# Fitting a nanobody to a cyanovirin-N domain

A protein surface that mixes charged groups with small nonpolar patches poses a chemical problem. A binder can gain by covering the nonpolar atoms, but every polar group it strips of water needs a new partner. The target here, a cyanovirin-N domain-containing protein from Phanerochaete carnosa, offers such a surface, built from short stretches of strand and loop.

The target sequence, which may be one domain of the protein: MSSTASGEIHTTGPASLEGNFTTDAGDPYVIDITTNDIVDAFKCDSATLTYDKLSDMTGRVTITGNVGADVHINCDRDGAVAVITGTVTTAVDPPDTIMGSGRWALRSGAKVSGDH

The starting binder, a 119-residue nanobody: QVKLQESGGGLVQPGGSLRLSCASSVPLYSLLIAGWYRQAPGKQRELVAGIGDDGSTAYADSVKGRFTISRDDAKNTVFLQMNSLTTEDTAVYYCNAYLIIPDGLERYWGQGTQVTVSS

Modelled complex:
Amino acid sequence: MSSTASGEIHTTGPASLEGNFTTDAGDPYVIDITTNDIVDAFKCDSATLTYDKLSDMTGRVTITGNVGADVHINCDRDGAVAVITGTVTTAVDPPDTIMGSGRWALRSGAKVSGDH
Amino acid sequence: QVKLQESGGGLVQPGGSLRLSCASSVPLYSLLIAGWYRQAPGKQRELVAGIGDDGSTAYADSVKGRFTISRDDAKNTVFLQMNSLTTEDTAVYYCNAYLIIPDGLERYWGQGTQVTVSS
């Protein structure tokens, strides 16, 4: 049984992406992705993150996927896979492969919990 | 409206160098990512090099070590320095820029400049 979070994902540089997702409980997760190869610029304003457990969005992950009219990204940590999907605002043509590494973080982590 | 104008293409012998320019009608800090694509006859368009607004760069494997992308904000111009050219680099080169706007992302293309590498 899987859960979903809503958010967006976009390129932040020629080999980097940032995704922001909020779970139904209101937890804000961020993933930063560094791709192995140059990636065409894109933005997906309404992305869905599909996961089994909240622990799927922790630590470093192996990134595989593709982008064209849609984006599809697997965030794999030792077989625990969270999947990002959505329709990109302006299609990437020709379609491209996304491969690399990513890192999850909870947006309101230690800074929010430790400060006033 | 963003307009991109390429220049610097031409005929060059193998082993030679060319420097392509892409002049932007708007300040470069308004662009999220700028890049160069190329398309040879009968082939798919290929993303060759990109540069972000923070100065970060990335290159296709086919050009790493030979091509360098850079930007000059004072001139509103993105450059592609191409060294050690081979016949495989023969293509029309297109400048591309990507801007995040409130209603989405806008991509802008130049008209292209021909690079021909032949003996």

All structures and effects on binding described here are computed predictions, not laboratory measurements. Residues are numbered sequentially along each chain, without an antibody numbering scheme.

In the starting model, the binder's framework meets a target loop: Y37 hydrogen-bonds to target D40, L47 rests on target I38 and D40, and D61 lies near the like charge of target D37. Among the binding loops, I33 of CDR1 covers target G13, and A58 of CDR2 covers target P14 and I38. CDR3 presents Y98, L105 and R107 to target residues 40 to 43.

Each variant is made from the best design so far, the incumbent, and is compared with it.

## 1. Y59->W/L105->I

The first variant carries Y59->W/L105->I and is predicted to bind more loosely than the incumbent. Binder Y59, in CDR2, only grazes target I38, whereas L105 lies against target F42 and K43. Isoleucine branches closer to the backbone than leucine and may fit that patch less well, but the model finds no reliable pose and the two mutations cannot be separated.

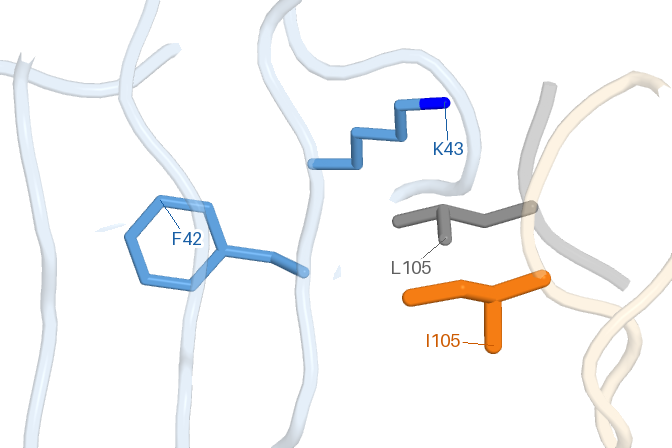
L105->I beside target F42 and K43, with the old side chain gray, the new one orange and target residues blue. Throughout, dashed lines are the polar contacts of just the one model drawn; only those that persist from model to model count as bonds in the text.

## 2. G52->I/Y98->A

The predicted effect of G52->I/Y98->A on affinity is strongly detrimental. Binder Y98 hydrogen-bonds to the backbone of target A41 and lies against A41 and F42; alanine has neither its ring nor its hydroxyl. Isoleucine also adds bulk in CDR2, where G52 skims target P14. Either change could explain why no dependable complex emerges.

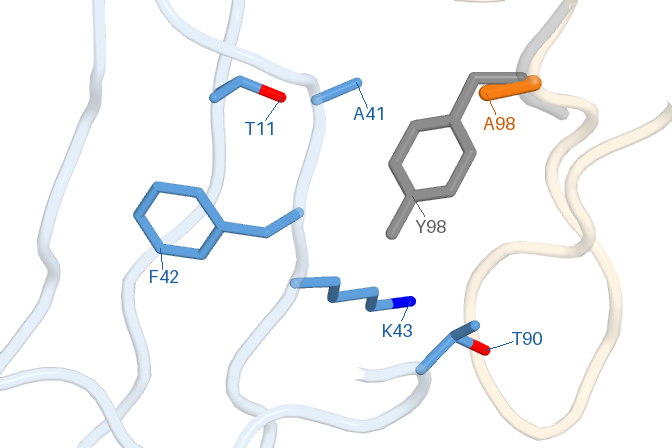
Y98->A, with the variant laid onto the earlier pose, near target A41 and F42.

## 3. L105->V

With L105->V, the modelled association deteriorates. The new pose is uncertain, but this mutation stands alone. Valine is nonpolar yet shorter than leucine, so the contact with target F42 and K43 probably depends on reach and shape as well as hydrophobicity.

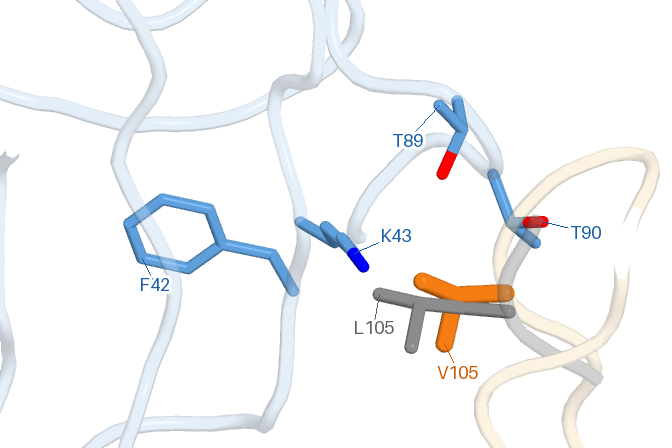
L105->V near target F42 and K43.

## 4. I33->D

The binder is changed by I33->D, and severe impairment of binding is predicted. Binder I33 covers target G13, which has no side chain and so exposes its backbone. Aspartate would bring a charge to this close contact, where shedding water is costly. That is a plausible cause, though there is no trustworthy pose to confirm it.

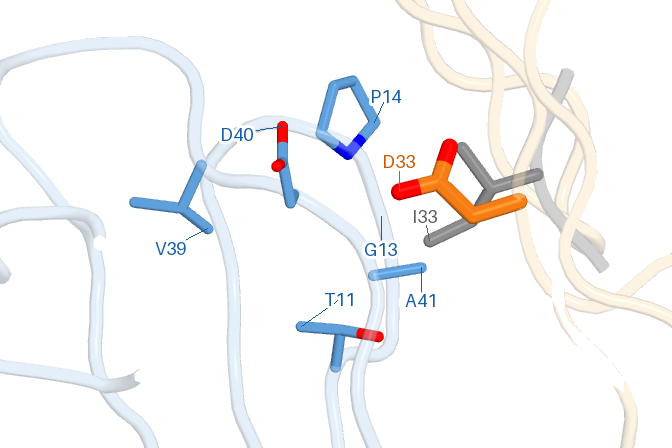
I33->D near target G13, P14 and D40.

## 5. G52->R/Y98->L/R107->N

The G52->R/Y98->L/R107->N variant greatly reduces predicted binding. Leucine cannot make the hydrogen bond from binder Y98 to target A41, and asparagine cannot keep the salt bridge from R107 to target D40. Position 52 meanwhile gains a long, charged side chain near target P14. With the placement unresolved, no single mutation can be blamed.

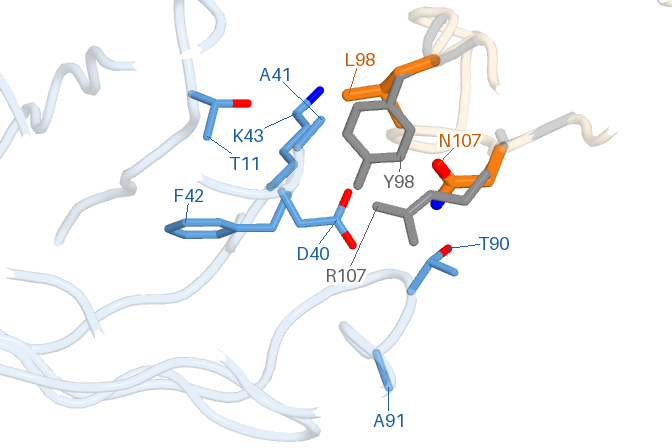
Y98->L and R107->N, with the variant laid onto the earlier pose, near target D40, A41 and F42.

## 6. Y98->S/I101->V/L105->H

If the binder takes on Y98->S/I101->V/L105->H, its engagement is expected to be badly impaired. Binder I101 has no persistent contact, so suspicion falls on the residues covering target A41, F42 and K43. Serine is much shorter than tyrosine, and histidine is more polar than leucine. Again the model cannot place the binder with confidence.

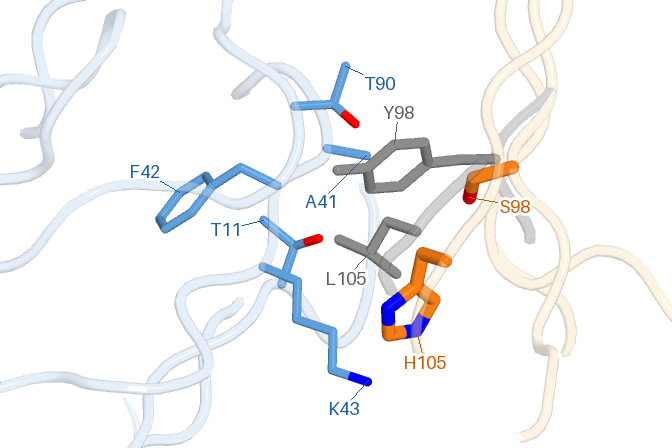
L105->H and Y98->S, with the variant laid onto the earlier pose, near target A41, F42 and K43.

## 7. L32->G

The next mutation is L32->G, and the result is a tighter predicted binder. Binder L32, in CDR1, only brushes target T11, and glycine makes no lasting contact. Elsewhere, binder L105 gains packing against target A41. The benefit therefore seems indirect: a smaller, more flexible residue may let the loops settle differently. This variant becomes the incumbent.

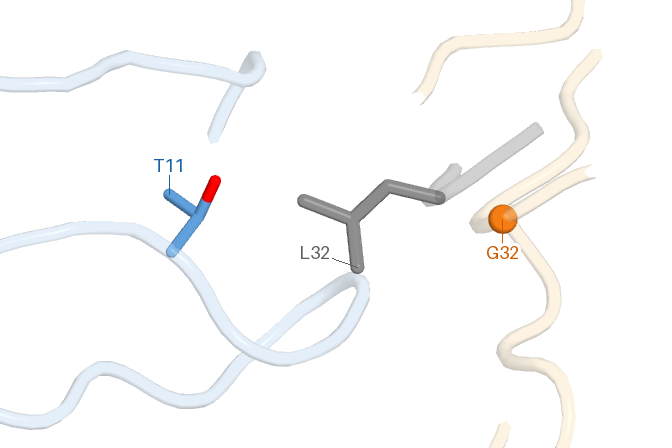
L32->G beside target T11.

## 8. I33->V/L99->R

For I33->V/L99->R, the computed effect on affinity is beneficial. Binder I33 lies against target T12 and G13; valine keeps the G13 contact and remains nonpolar. Neither leucine nor arginine at CDR3 position 99 touches the target consistently, so these contacts do not explain the gain.

Both mutations are carried forward. In this incumbent, binder Y98 hydrogen-bonds to target T11, I100 rests on target H10 and K43, and K64 forms a salt bridge with target D37.

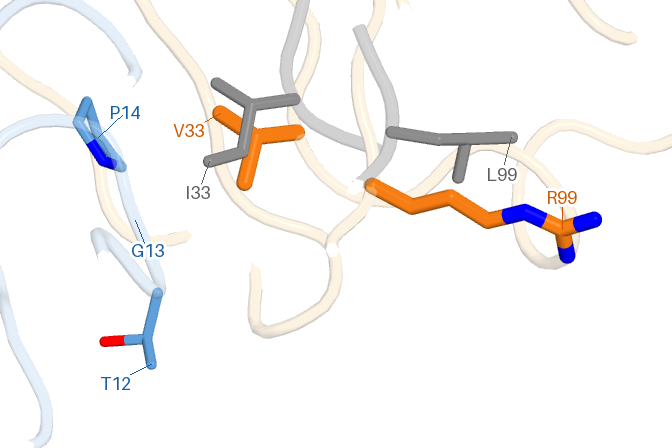
I33->V and L99->R, with target T12, G13 and P14.

## 9. Y59->D/G104->E/L105->Y

With Y59->D/G104->E/L105->Y, the predicted association deteriorates sharply. Binder L105 covers target A41 and F42, but tyrosine leaves them for target K43. Binder E104 merely brushes that lysine, forming no salt bridge, while D59 approaches the like charge of target D37. Lost packing and repulsion may both contribute.

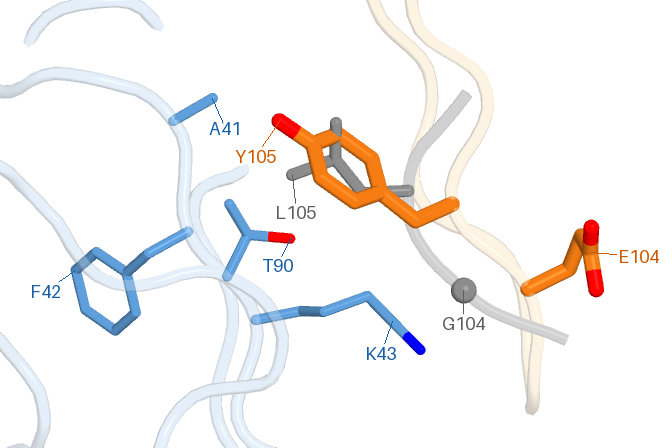
L105->Y and G104->E near target A41, F42 and K43.

## 10. S56->G/Y98->F/I100->V

The binder receives S56->G/Y98->F/I100->V, and a large loss of binding is predicted. Phenylalanine lacks the hydroxyl with which binder Y98 bonds to target T11, and valine shortens the side chain resting on target H10 and K43. Binder S56, in CDR2, has only a glancing contact with target P14. No convincing pose is found, so the cause stays open.

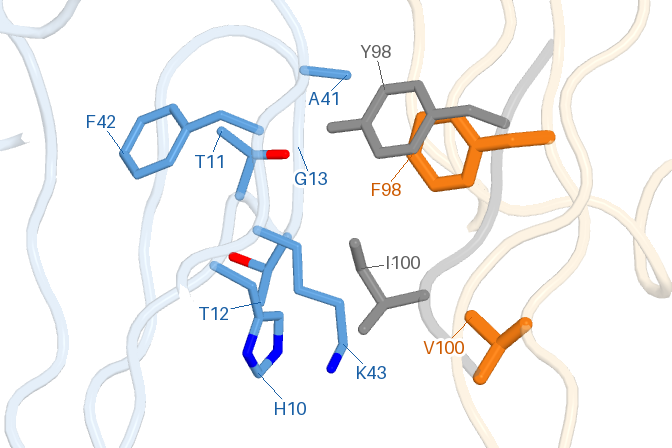
Y98->F and I100->V, with the variant laid onto the earlier pose, near target H10, T11, A41 and K43.

## 11. A34->V/D103->L

The A34->V/D103->L variant markedly reduces computed binding. Neither original residue contacts the target steadily; afterwards, binder L103 grazes target T89 and V34 still makes no contact. However, binder Y98 loses its hydrogen bond to target T11. Added bulk at CDR1 position 34 could be shifting its neighbours, although this pair does not isolate that effect.

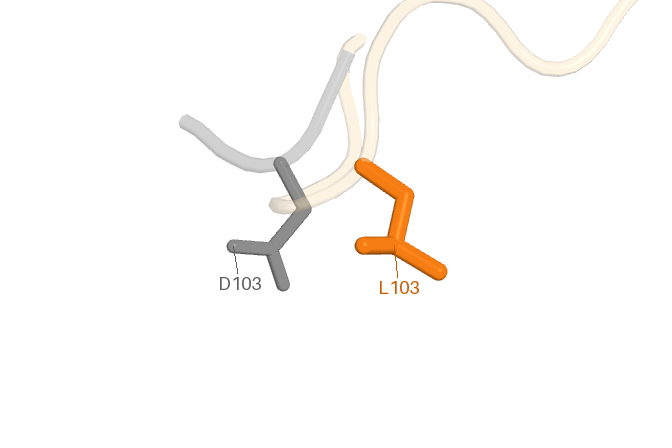
D103->L, with the old binder laid onto the new pose and no target residue close enough to be drawn.

## 12. Y98->F/I100->V/I101->S

If the binder adopts Y98->F/I100->V/I101->S, its engagement will likely be much impaired, according to the model. Binder V100 still rests on target H10 and K43, and S101 gains a backbone hydrogen bond to K43. Binder F98 stays on target A41 but loses both packing and hydrogen bonding to T11. This points to the tyrosine hydroxyl, with the caveat that I100->V accompanies Y98->F both here and in variant 10.

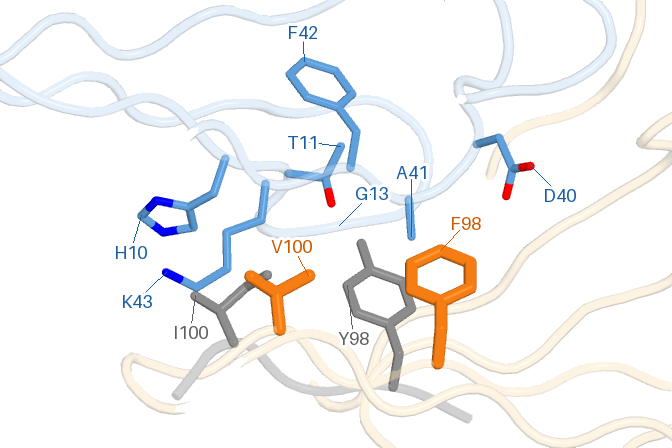
I100->V and Y98->F near target H10, T11, A41 and K43.

## 13. I51->L/G104->V

Under evaluation next is I51->L/G104->V, which gives a looser predicted binder than the incumbent. Binder position 51, in CDR2, skims target P14 before and after, as position 104 does target K43. The contacts thus offer no explanation. One possibility is that valine restricts a CDR3 backbone conformation that glycine permits.

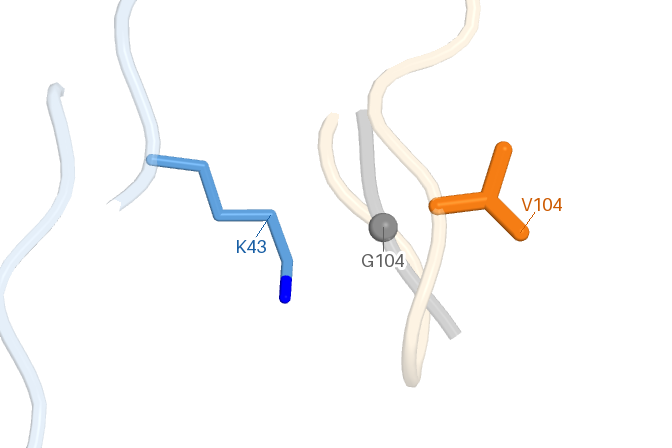
G104->V beside target K43.

## 14. I51->M/I100->D

The expected effect of I51->M/I100->D on affinity is strongly detrimental. Binder M51 still only grazes target P14. Binder D100 forms a salt bridge with target K43 but gives up isoleucine's contact with H10, and I101 and L105 gain backbone hydrogen bonds to target K43 and T90, respectively.

Elsewhere, binder V33 leaves target G13, Y98 loses its bond to target T11, and K64 loses its salt bridge to target D37. The new polar contacts apparently do not repay this wider rearrangement.

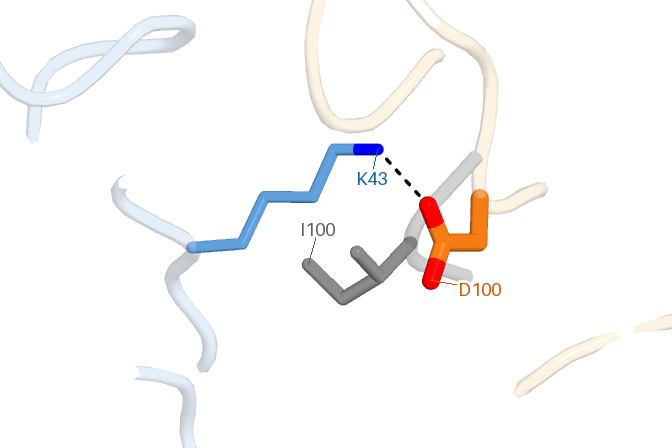
I100->D beside target K43, with the old binder laid onto the new pose.

## 15. L105->Y

With L105->Y alone, the modelled association deteriorates greatly. Leucine lies against target A41 and F42, while the tyrosine variant has no reliable pose. This mutation could therefore account for the result of variant 9 by itself. Since valine also fares worse, the patch seems to suit leucine's particular size and shape.

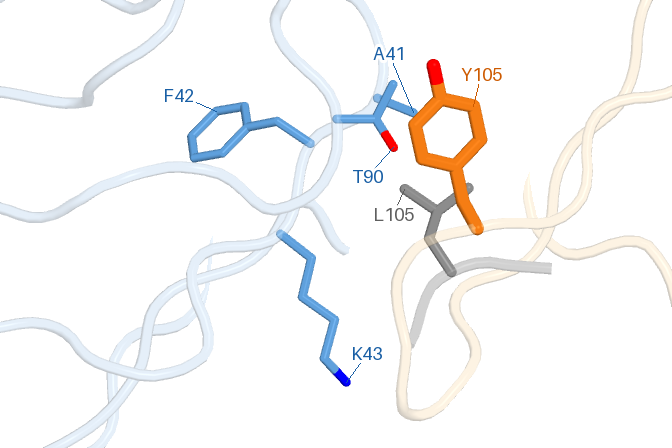
L105->Y near target A41, F42 and K43.

## 16. P102->R/D103->L/R107->Q

The binder is changed by P102->R/D103->L/R107->Q, and enhanced binding is predicted. Binder P102 only brushes target K43, whereas R102 makes a backbone hydrogen bond to it, as now does I101. Binder L103 rests against target D45, which aspartate did not contact, and G104 gains a backbone hydrogen bond to D45. In exchange, Q107 gives up the salt bridge to target D40, and binder L47 loses its packing there.

Replacing proline frees the backbone, and removing aspartate may ease the approach to an acidic target residue, but neither effect is isolated. D103->L also appears in the unfavorable variant 11, so its context evidently matters. All three mutations pass into the new incumbent.

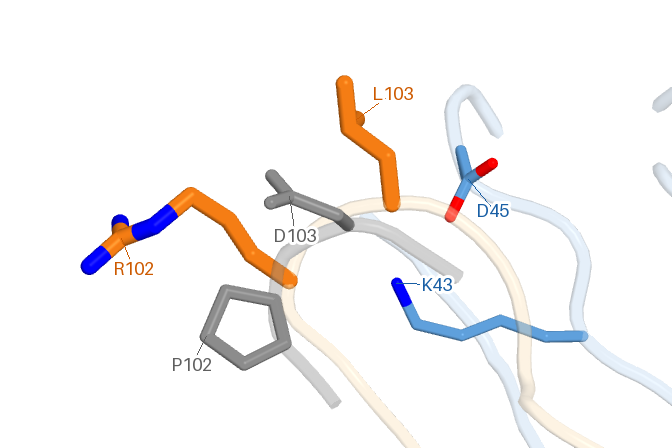
P102->R and D103->L beside target K43 and D45.

## 17. V33->G/Y59->L/R102->Y

The V33->G/Y59->L/R102->Y variant sharply reduces predicted binding. Binder G33 no longer covers target G13, and Y102 merely grazes target K43 and D45, without arginine's backbone bond. Position 59 stays marginal to target I38. Binder L47 regains target D40, but Y98 loses its bond to target T11. The combined loss of anchoring contacts probably explains the outcome.

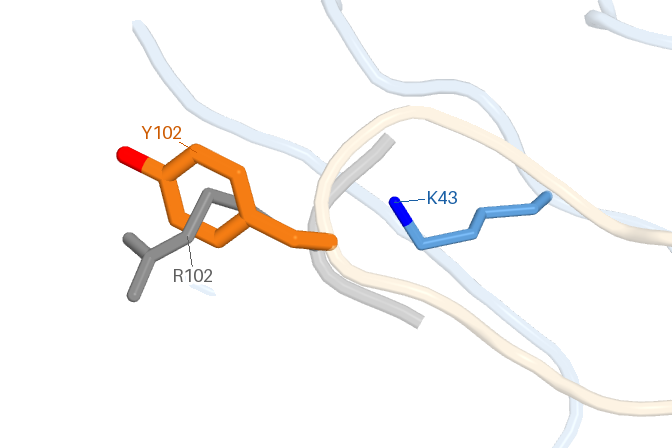
R102->Y beside target K43.

## 18. G50->A/Y59->E/I100->G

If the binder takes on G50->A/Y59->E/I100->G, its engagement is predicted to be severely impaired. Glycine removes the binder side chain that covers target H10 and K43. In CDR2, alanine adds bulk near target P14 and I38, and glutamate brings negative charge toward an acidic target loop. Each is a possible cause, and the model settles on no clear pose.

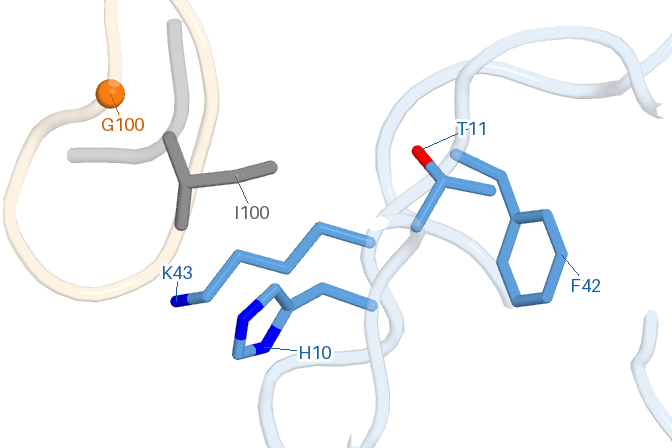
I100->G, with the variant laid onto the earlier pose, near target H10 and K43.

## 19. I51->Y/Y98->S

The mutations I51->Y/Y98->S yield a looser predicted binder than the incumbent. Binder Y51 only skims target P14, as isoleucine does. Binder S98 loses the bond to target T11 and scarcely reaches A41, suggesting that a hydroxyl needs tyrosine's length to be useful here. Binder V33 and L47 gain packing on target P14 and D40, respectively, but L103 and G104 lose their hold on target D45, and L105 leaves F42.

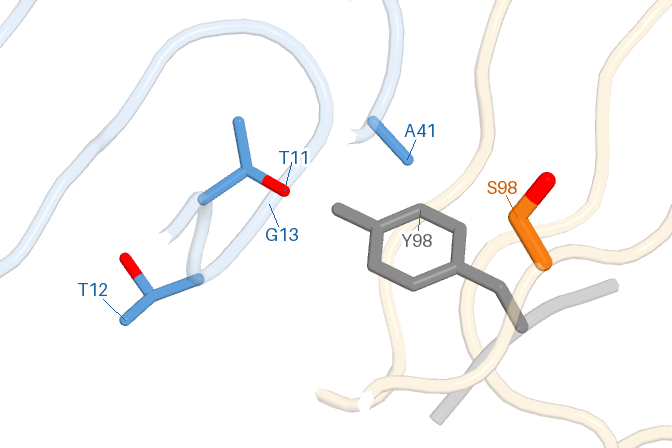
Y98->S near target T11 and A41.

## What this target wants from a binder

The best design is variant 16, carrying L32->G/I33->V/L99->R/P102->R/D103->L/R107->Q relative to the start. It is predicted to bind far better than the starting nanobody, with a confidently modelled interface.

Its sequence: QVKLQESGGGLVQPGGSLRLSCASSVPLYSLGVAGWYRQAPGKQRELVAGIGDDGSTAYADSVKGRFTISRDDAKNTVFLQMNSLTTEDTAVYYCNAYRIIRLGLEQYWGQGTQVTVSS

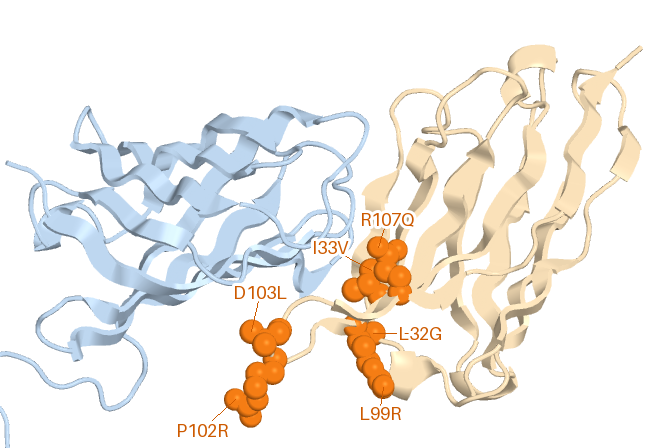
The final complex, with the target pale blue, the binder pale orange and the side chains that differ from the start as orange spheres.

The predictions favor an interface centred on CDR3. They support tyrosine at binder position 98, reaching target T11 and covering A41; isoleucine at 100, over target H10 and K43; and leucine at 105, over target A41 and F42. Between these, binder residues 101 to 104 meet target K43 and D45, largely through backbone hydrogen bonds, with R102, L103 and G104 the favored combination. In CDR1, the predictions favor glycine at 32 and a branched nonpolar residue at 33 to cover target G13.

The rest of the modelled interface is never mutated, so its preferences remain untested. Binder Y37 bonds to target D40, Q44 to target D93, and K64 pairs with target D37. Binder L47 and A58 cover target I38, with A58 also on P14, while D61 remains near the like charge of target D37.

The predictions argue against aspartate at binder position 33 and against a shorter or aromatic residue at 105. Less directly, because other mutations come along, they discourage replacing Y98 or making position 100 smaller or acidic. They do not favor salt bridges for their own sake: the best design gives one up to target D40, while a variant that gains one to K43 fares much worse.